# Side-chain changes in a nanobody against a rhodanese domain protein

The site on this rhodanese domain protein from Lachnoclostridium phytofermentans mixes acidic and basic side chains with exposed backbone and a few hydrophobic patches. A binder has to cover the greasy parts while giving a partner to each polar group it takes away from water. Every structure here is a computer prediction, and every effect comes from comparing modelled interfaces, not from measurement.

Target sequence: MYFEGVRLDEISRYIDRKDAIIVDLRKKEDYDKGHIPNAVSVPYTSSEELAEKVRYFKVIILYCYRGNLSMLAARDLSGIQGKVYHICGGIHAYPYRLER

Starting nanobody: QVQLQESGGGLVQPGGSLRLSCAASGFLIYYAPMGWFRQAPGKEREFVAASDQIRDKTNYADSVKGRFTISTDNAKNTVYLQMNSLNSGDTAVYYCAAVVGNTRYVRDRGAYDYWGQGTQVTVSS

Structure prediction before any mutation:
Amino acid sequence: MYFEGVRLDEISRYIDRKDAIIVDLRKKEDYDKGHIPNAVSVPYTSSEELAEKVRYFKVIILYCYRGNLSMLAARDLSGIQGKVYHICGGIHAYPYRLER
Amino acid sequence: QVQLQESGGGLVQPGGSLRLSCAASGFLIYYAPMGWFRQAPGKEREFVAASDQIRDKTNYADSVKGRFTISTDNAKNTVYLQMNSLNSGDTAVYYCAAVVGNTRYVRDRGAYDYWGQGTQVTVSS
């Protein structure tokens, strides 16, 4: 399985890419309070559920609160063709305006 | 090969209802934002409604909010527009459209890559 960390200043390249999906692994309640622009809420339960949501995207960017869960989720994700990244430092380190 | 086929247009009296259907092939509508647009004679094509299933979001133009409902049937790969309380301002050709992948600009016709042929809706007194 392939995955990398993505730097905070690189995230904007992916927000509006049609072939990319940004996935918020936090609780739905925290997503509703503010999330990275265009992110999808997929509170982490299993790699199988996550894989189904992201299966047809060429670039998948995972994040959580601080990065640990999203790194483990990226490592465990299988059965997809896209490139998997995670956001180093999670949403806690994200310094830009959030969406609701 | 992506195709969108609208159906369900017709003539209806003011206050009446119609349901438009858009059968999609060549892609799965679950993964693609789907939109409805309309064009009245002499006017530009305008946004009506959109469904983004991955984000569990729907969007409506202010002029149709509360009267129109967009919905989907993934098993039939079909998008619907239920139109209630129709008035003469709703008379137009209605187009189904799809985005190749993600966008947060579902209201912008420029975001949509595929379009159906359109179906005429006429509200007559």

Residues are numbered sequentially along each chain, not by an antibody scheme. Each mutant is built on and compared with the baseline, the best design so far. All changes are in the nanobody.

1. V100L+R104W alters CDR3, where Val100 grazes target Lys18, and Arg104 forms salt bridges with target Asp16 and Glu99 while lying against Ile15 and Asn38. The predicted effect is strongly negative. The mutant cannot be placed reliably on the target. Losing the charge pairing is a plausible cause, though this mutant cannot separate the two changes.

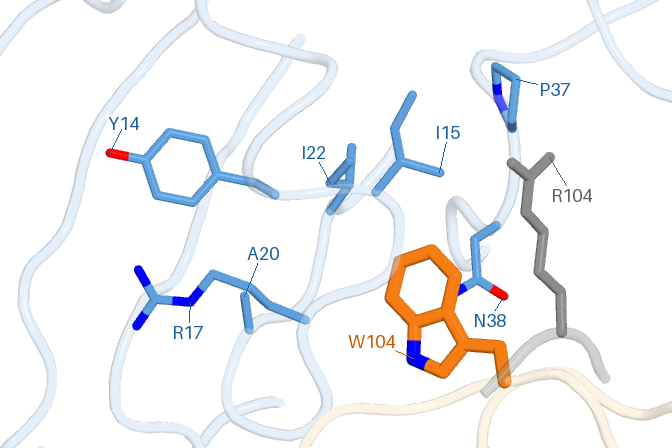
R104W, laid onto the earlier design's pose near target Ile15, Arg17 and Asn38, with the old side chain gray, the new one orange and target residues blue. Each close-up shows one of several predicted models, with close polar atoms joined by dashes; the text follows the consensus of the predictions, so the two can differ.

2. L28I+V100D changes Leu28 in CDR1, which rests on target Tyr56, and Val100 at the edge of target Lys18. The predicted effect is positive, and this mutant becomes the baseline. Ile28 still meets Tyr56, and Asp100 only brushes Lys18. An acid near that lysine may help electrostatically, but no salt bridge appears, and the contacts do not show which change matters.

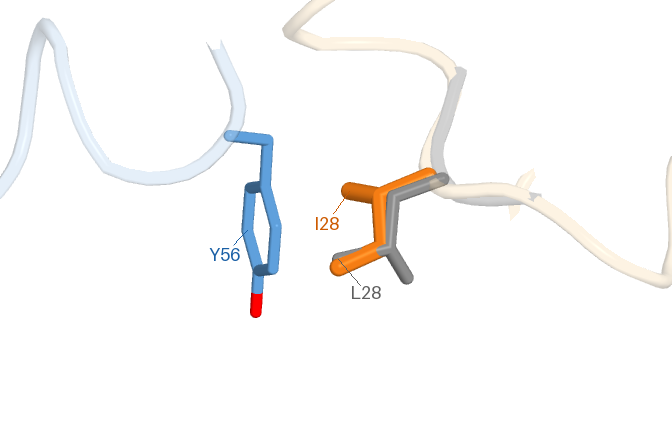
L28I beside target Tyr56.

3. I28N+Y31E replaces the CDR1 residues that lean on target Tyr56. Tyr31 also hydrogen-bonds to the backbone and side chain of target Glu52. The predicted effect is large and negative. No dependable binding mode emerges, probably because polar side chains cover an aromatic ring poorly and Glu31 would bring a like charge toward Glu52.

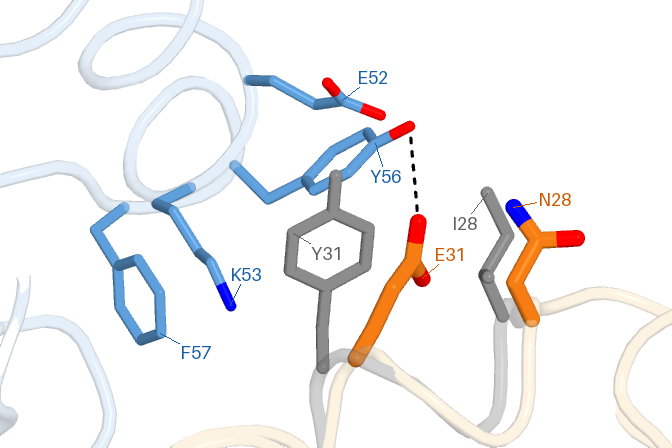
Y31E and I28N with target Glu52, Lys53, Tyr56 and Phe57.

4. Y31L+G101T exchanges the same Tyr31, along with CDR3 Gly101, which lightly touches target Lys18. Again the predicted effect is strongly negative, and the complex is too uncertain to read. Leucine cannot make the hydrogen bonds to target Glu52, and threonine restricts a backbone that glycine leaves free. Either could be responsible.

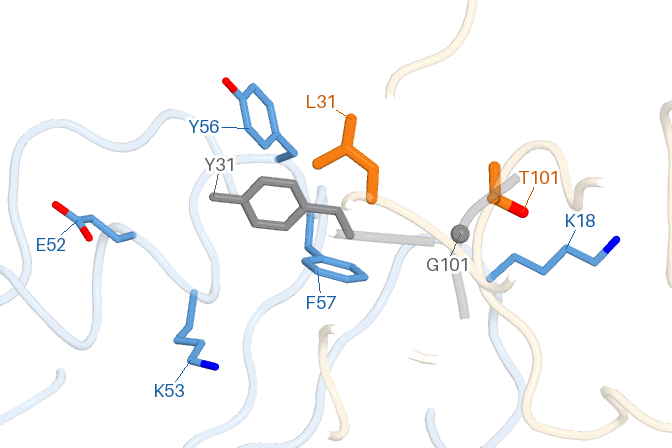
Y31L and G101T with target Lys18, Glu52 and Tyr56.

5. K57S+N102Y pairs CDR2 Lys57, which has no lasting contact, with CDR3 Asn102. This asparagine makes a backbone-to-backbone hydrogen bond with target Lys18, bonds to the backbone of Ala20, and sits against Lys18 and Phe57. The pair has a sharply negative predicted effect, leaving no credible pose. The likelier cause is a ring too bulky for the place Asn102 fills, although N102Y is not tested alone.

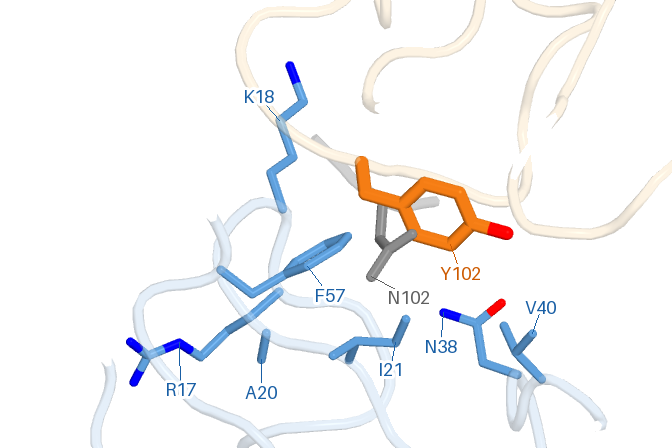
N102Y among target Lys18, Ala20, Ile21 and Phe57.

6. N102Q+R104S changes Asn102, with its bonds to the target backbone, and Arg104, which here pairs with target Asp16 and touches Ile15 and Asn38. The predicted effect is very negative, and the nanobody's position becomes uncertain. Glutamine keeps the amide but extends it by a carbon, which may spoil the hydrogen-bond geometry, while serine offers neither the reach nor the charge of arginine.

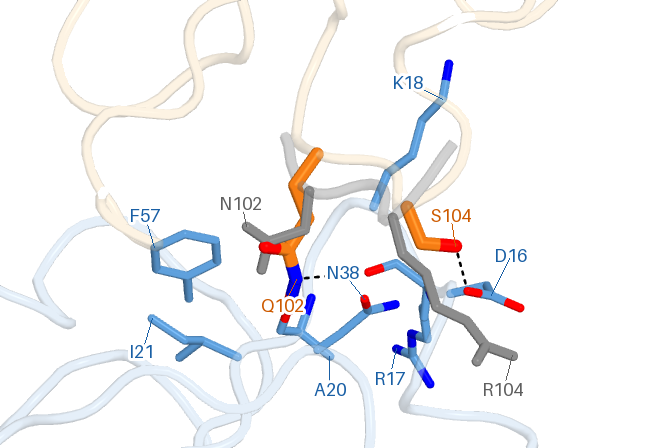
N102Q and R104S near target Asp16, Lys18, Ala20 and Asn38.

7. Y30H+Y31H swaps two CDR1 tyrosines: Tyr30 hydrogen-bonds to target Lys53, and Tyr31 engages target Glu52 and Tyr56. The predicted effect is negative. His30 makes no consistent contact, His31 keeps only Tyr56, and the nanobody's Ile28 loses that ring. Histidine is probably too short to put a polar group where the tyrosine hydroxyl sits.

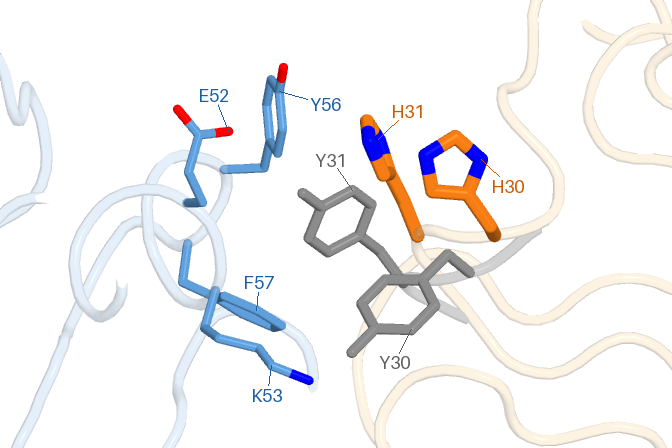
Y30H and Y31H facing target Glu52, Lys53 and Tyr56.

8. G101S+A111H alters two small CDR3 residues. Gly101 skims target Lys18, and the backbone of Ala111 hydrogen-bonds to it. A large negative effect is predicted, with no trustworthy arrangement of the complex. Added bulk at either position may distort the loop around this lysine.

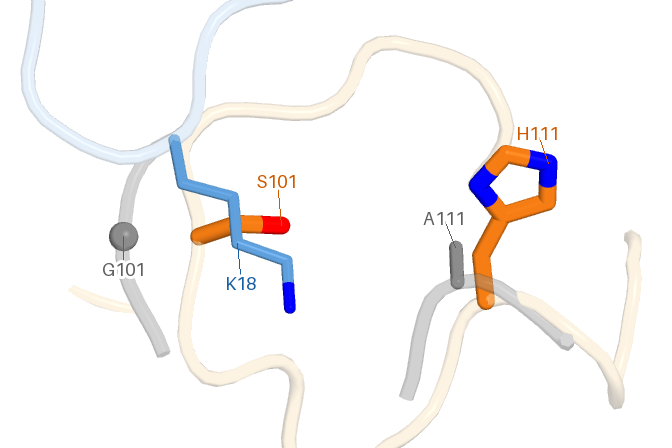
G101S and A111H around target Lys18.

9. R55K changes CDR2 Arg55, which hydrogen-bonds to the side chain and backbone of target Asn38 and lies against Asn38 and Val40. Here the predicted effect is positive, so Lys55 joins the baseline. It keeps the side-chain bond and the packing but gives up the backbone bond. The contacts do not explain the gain, though a slimmer cation may fit with less strain.

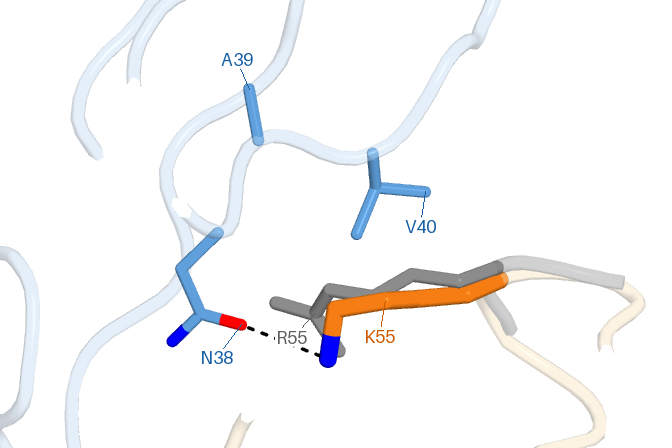
R55K next to target Asn38, Ala39 and Val40.

10. Y31W replaces Tyr31, the partner of target Glu52 and Tyr56. The predicted effect is strongly negative. Trp31 presses against target Glu52, Lys53 and Tyr56, but the hydrogen bonds vanish and the nanobody's Ile28 comes off Tyr56. Extra ring surface apparently cannot make up for the hydroxyl, a reading consistent with the other replacements at this position.

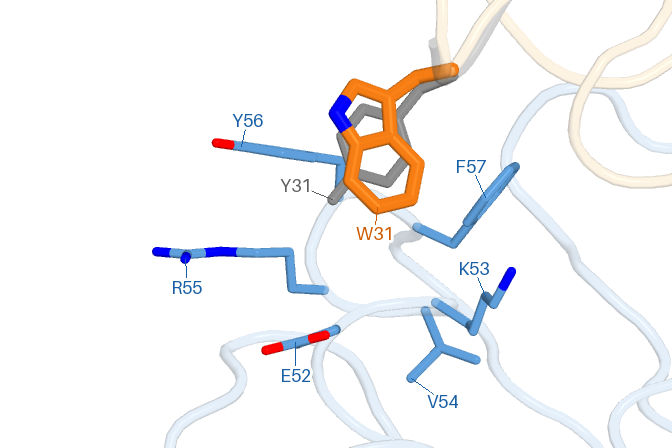
Y31W with target Glu52, Lys53, Tyr56 and Phe57.

11. K55R+D100T changes Lys55, which contacts target Asn38 and Val40, and Asp100 on the fringe of target Lys18. The predicted effect comes out negative. Arg55 regains its bond to the Asn38 backbone, and Thr100 remains marginal. The earlier preference for lysine could account for the result, so the value of the acid at 100 stays unresolved. An added hydrogen bond does not guarantee a better design.

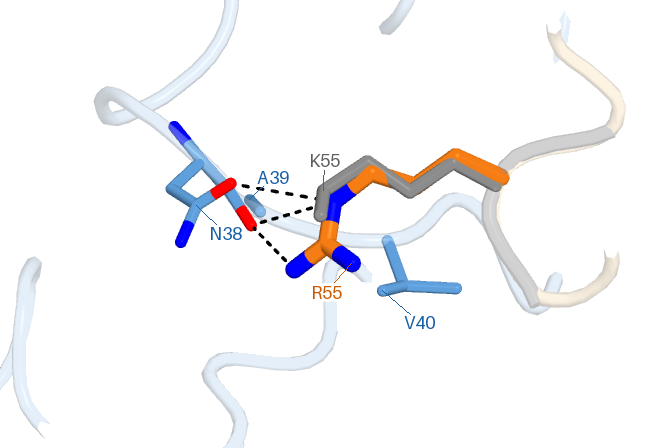
K55R by target Asn38, Ala39 and Val40.

12. G101S+T103I alters the residues flanking Asn102 in CDR3. Gly101 has a faint contact with target Lys18, and Thr103 with target Asn38. Together they have a heavily negative predicted effect, and no reliable pose is found. Such light contacts explain little, so the cause may lie in the shape of the loop.

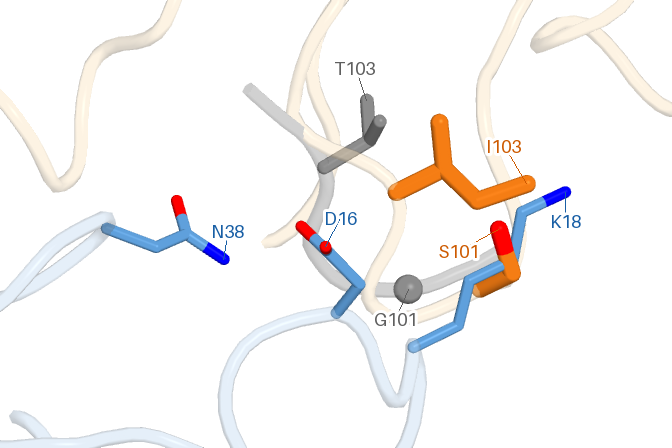
G101S and T103I, laid onto the earlier design's pose near target Asp16, Lys18 and Asn38.

13. Y105K replaces CDR3 Tyr105, whose ring rests against target Asp16. The predicted effect is negative by a wide margin. Although it could in principle pair with the acid, Lys105 forms no stable contact. The ring probably supplies a firm surface, and perhaps support for the loop, that a flexible chain cannot.

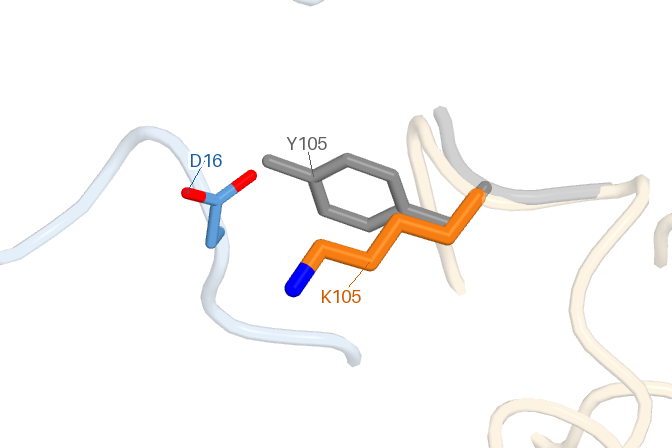
Y105K near target Asp16.

14. Y31I+T103S changes Tyr31, at target Glu52 and Tyr56, and Thr103, at the margin of target Asn38. This mutant's predicted effect is negative. Ile31 retains Tyr56 but loses the bonds to Glu52, while Ser103 touches Asn38 as lightly as threonine does. The missing tyrosine hydroxyl is the likelier cause, though the changes are not separated.

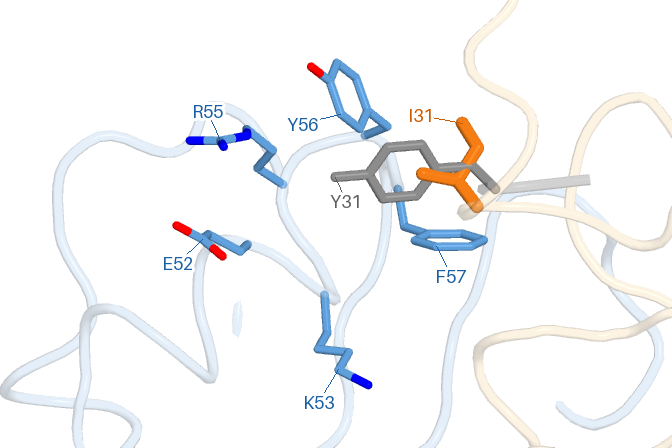
Y31I with target Glu52, Lys53 and Tyr56.

15. R104W, now by itself, replaces the arginine that pairs with target Asp16 and Glu99 and lies along Asn38. The predicted effect is strongly negative, and the complex no longer has a convincing structure. This change alone is therefore enough to disrupt the model. Together with the serine mutant, it suggests that these acids need a long, positively charged partner.

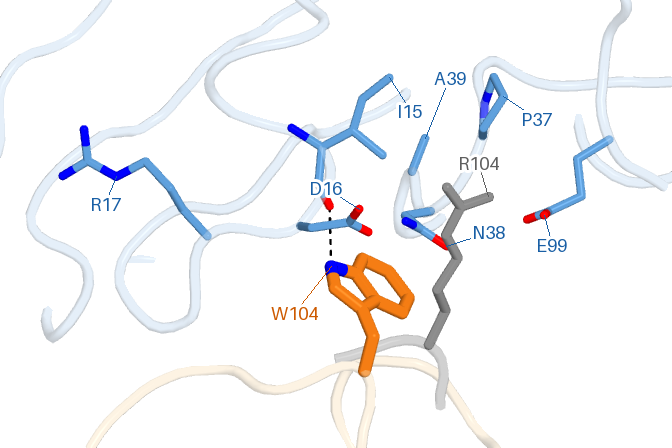
R104W among target Asp16, Asn38 and Glu99.

16. I54L+G110S combines CDR2 Ile54, which sits on target Val40, with CDR3 Gly110, which has no regular contact. The predicted effect is positive, and both changes enter the baseline. Leu54 keeps Val40 and reaches target Phe57, while the nanobody's Tyr30 and Tyr31 now settle against target Lys53. Ser110 stays off the target. Leucine branches farther from the backbone, which may let it fill this hydrophobic patch better.

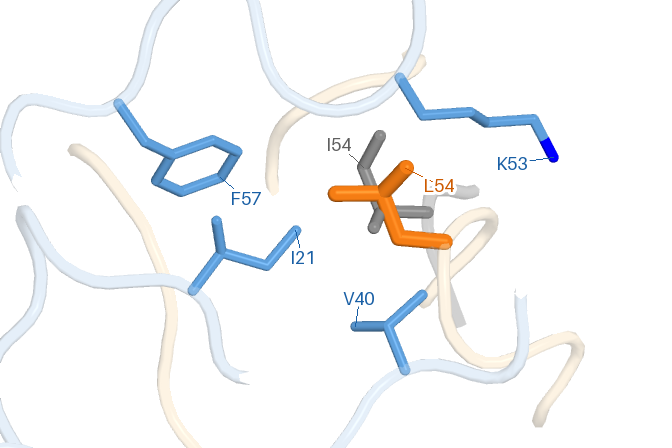
I54L with target Ile21, Val40, Lys53 and Phe57.

17. T103R changes only Thr103, which just reaches target Asn38. The predicted effect is severely negative, with no well-defined pose. Of the replacements here, only the small serine leaves a readable complex. Larger side chains may crowd the loop, and arginine also adds positive charge next to the nanobody's Arg104.

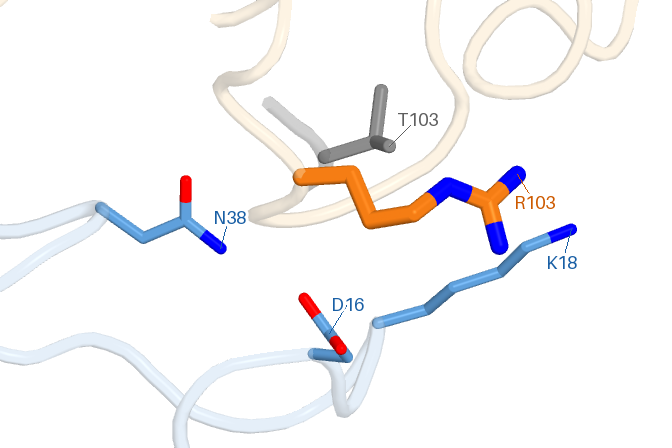
T103R near target Asp16, Lys18 and Asn38.

18. L54I reverts the leucine that spans target Val40 and Phe57, leaving Ser110 in place. A negative effect is predicted. Ile54 touches only Val40, and the nanobody's Tyr31 loses its packing against target Lys53. This isolates a benefit of leucine, most likely one of shape, since the two side chains are isomers.

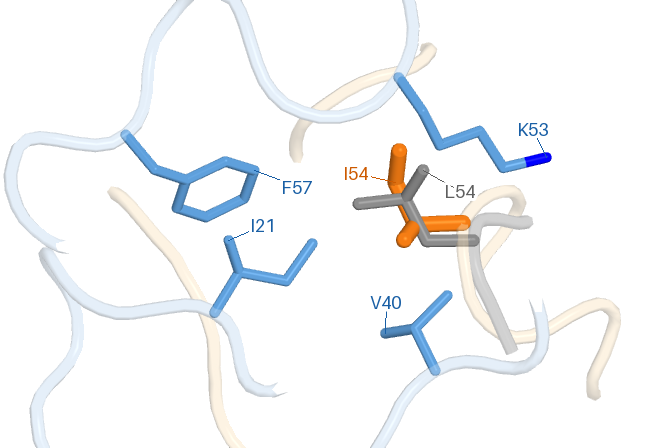
L54I with target Ile21, Val40, Lys53 and Phe57.

19. G101E puts an acid in place of Gly101, at the edge of target Lys18. The predicted effect is large and negative. Glu101 lies against target Asp19 and Phe57 without forming a salt bridge to Lys18. Elsewhere, the nanobody's Lys55 loses target Val40, and its Val99 loses Lys18. Since every mutant with a side chain at 101 fares badly, the loop probably needs the small size or flexibility of glycine.

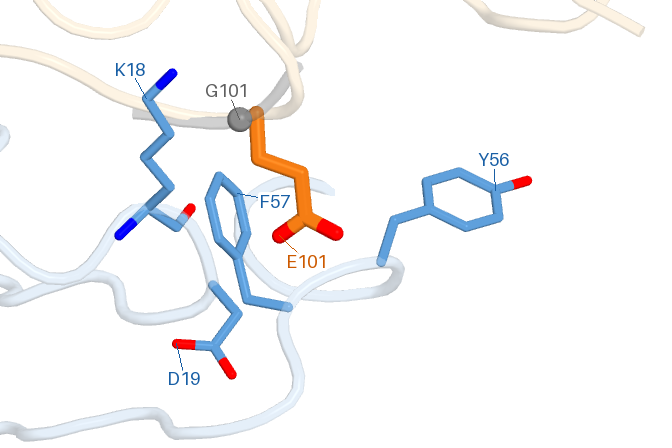
G101E among target Lys18, Asp19, Tyr56 and Phe57.

The best design is mutant 16, which carries L28I+I54L+R55K+V100D+G110S. Its predicted effect relative to the start is strongly positive, and its interface is modelled with confidence.

Final nanobody: QVQLQESGGGLVQPGGSLRLSCAASGFIIYYAPMGWFRQAPGKEREFVAASDQLKDKTNYADSVKGRFTISTDNAKNTVYLQMNSLNSGDTAVYYCAAVDGNTRYVRDRSAYDYWGQGTQVTVSS

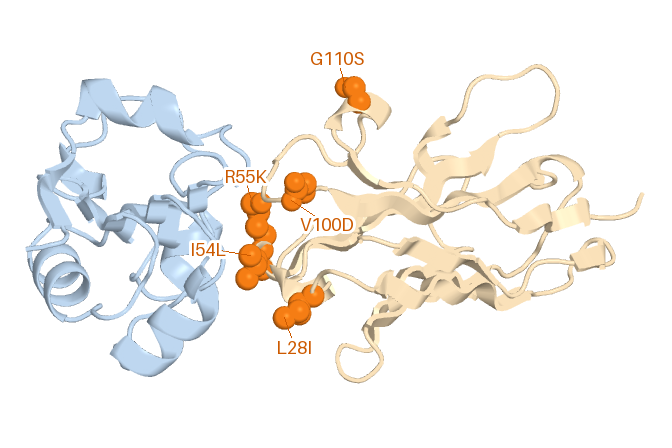
The final complex, with the target pale blue, the nanobody pale orange and the side chains that differ from the start as orange spheres.

The predictions favor a CDR3 that fits closely around the target's loop at Asp16 and Lys18. Arg104 supplies the cation for target Asp16 and Glu99, Tyr105 lays a ring against Asp16, and the short amide Asn102 sits at the exposed backbone of target Lys18 and Ala20. The nanobody's Val99, Ala111 backbone and acidic Asp113 complete the surroundings of Lys18. Glycine at 101 and a small residue at 103 appear to preserve this arrangement.

In CDR1, the models favor tyrosines at 30 and 31, which offer both rings and hydrogen bonds to target Glu52, Lys53 and Tyr56, with an aliphatic residue at 28 on Tyr56. In CDR2, they prefer leucine at 54 over target Val40 and Phe57, and lysine at 55 beside Asn38. Ile28, Asp100 and Ser110 are carried along without separate evidence of benefit.

The changes to avoid, on these predictions, are adding bulk at 101 to 103, removing the charge at 104, replacing the tyrosine at 31, and trading the ring at 105 for lysine. An opposite charge nearby is no assurance of a salt bridge, and the clearest modelled gains come from small adjustments of shape that leave the main polar pairings intact.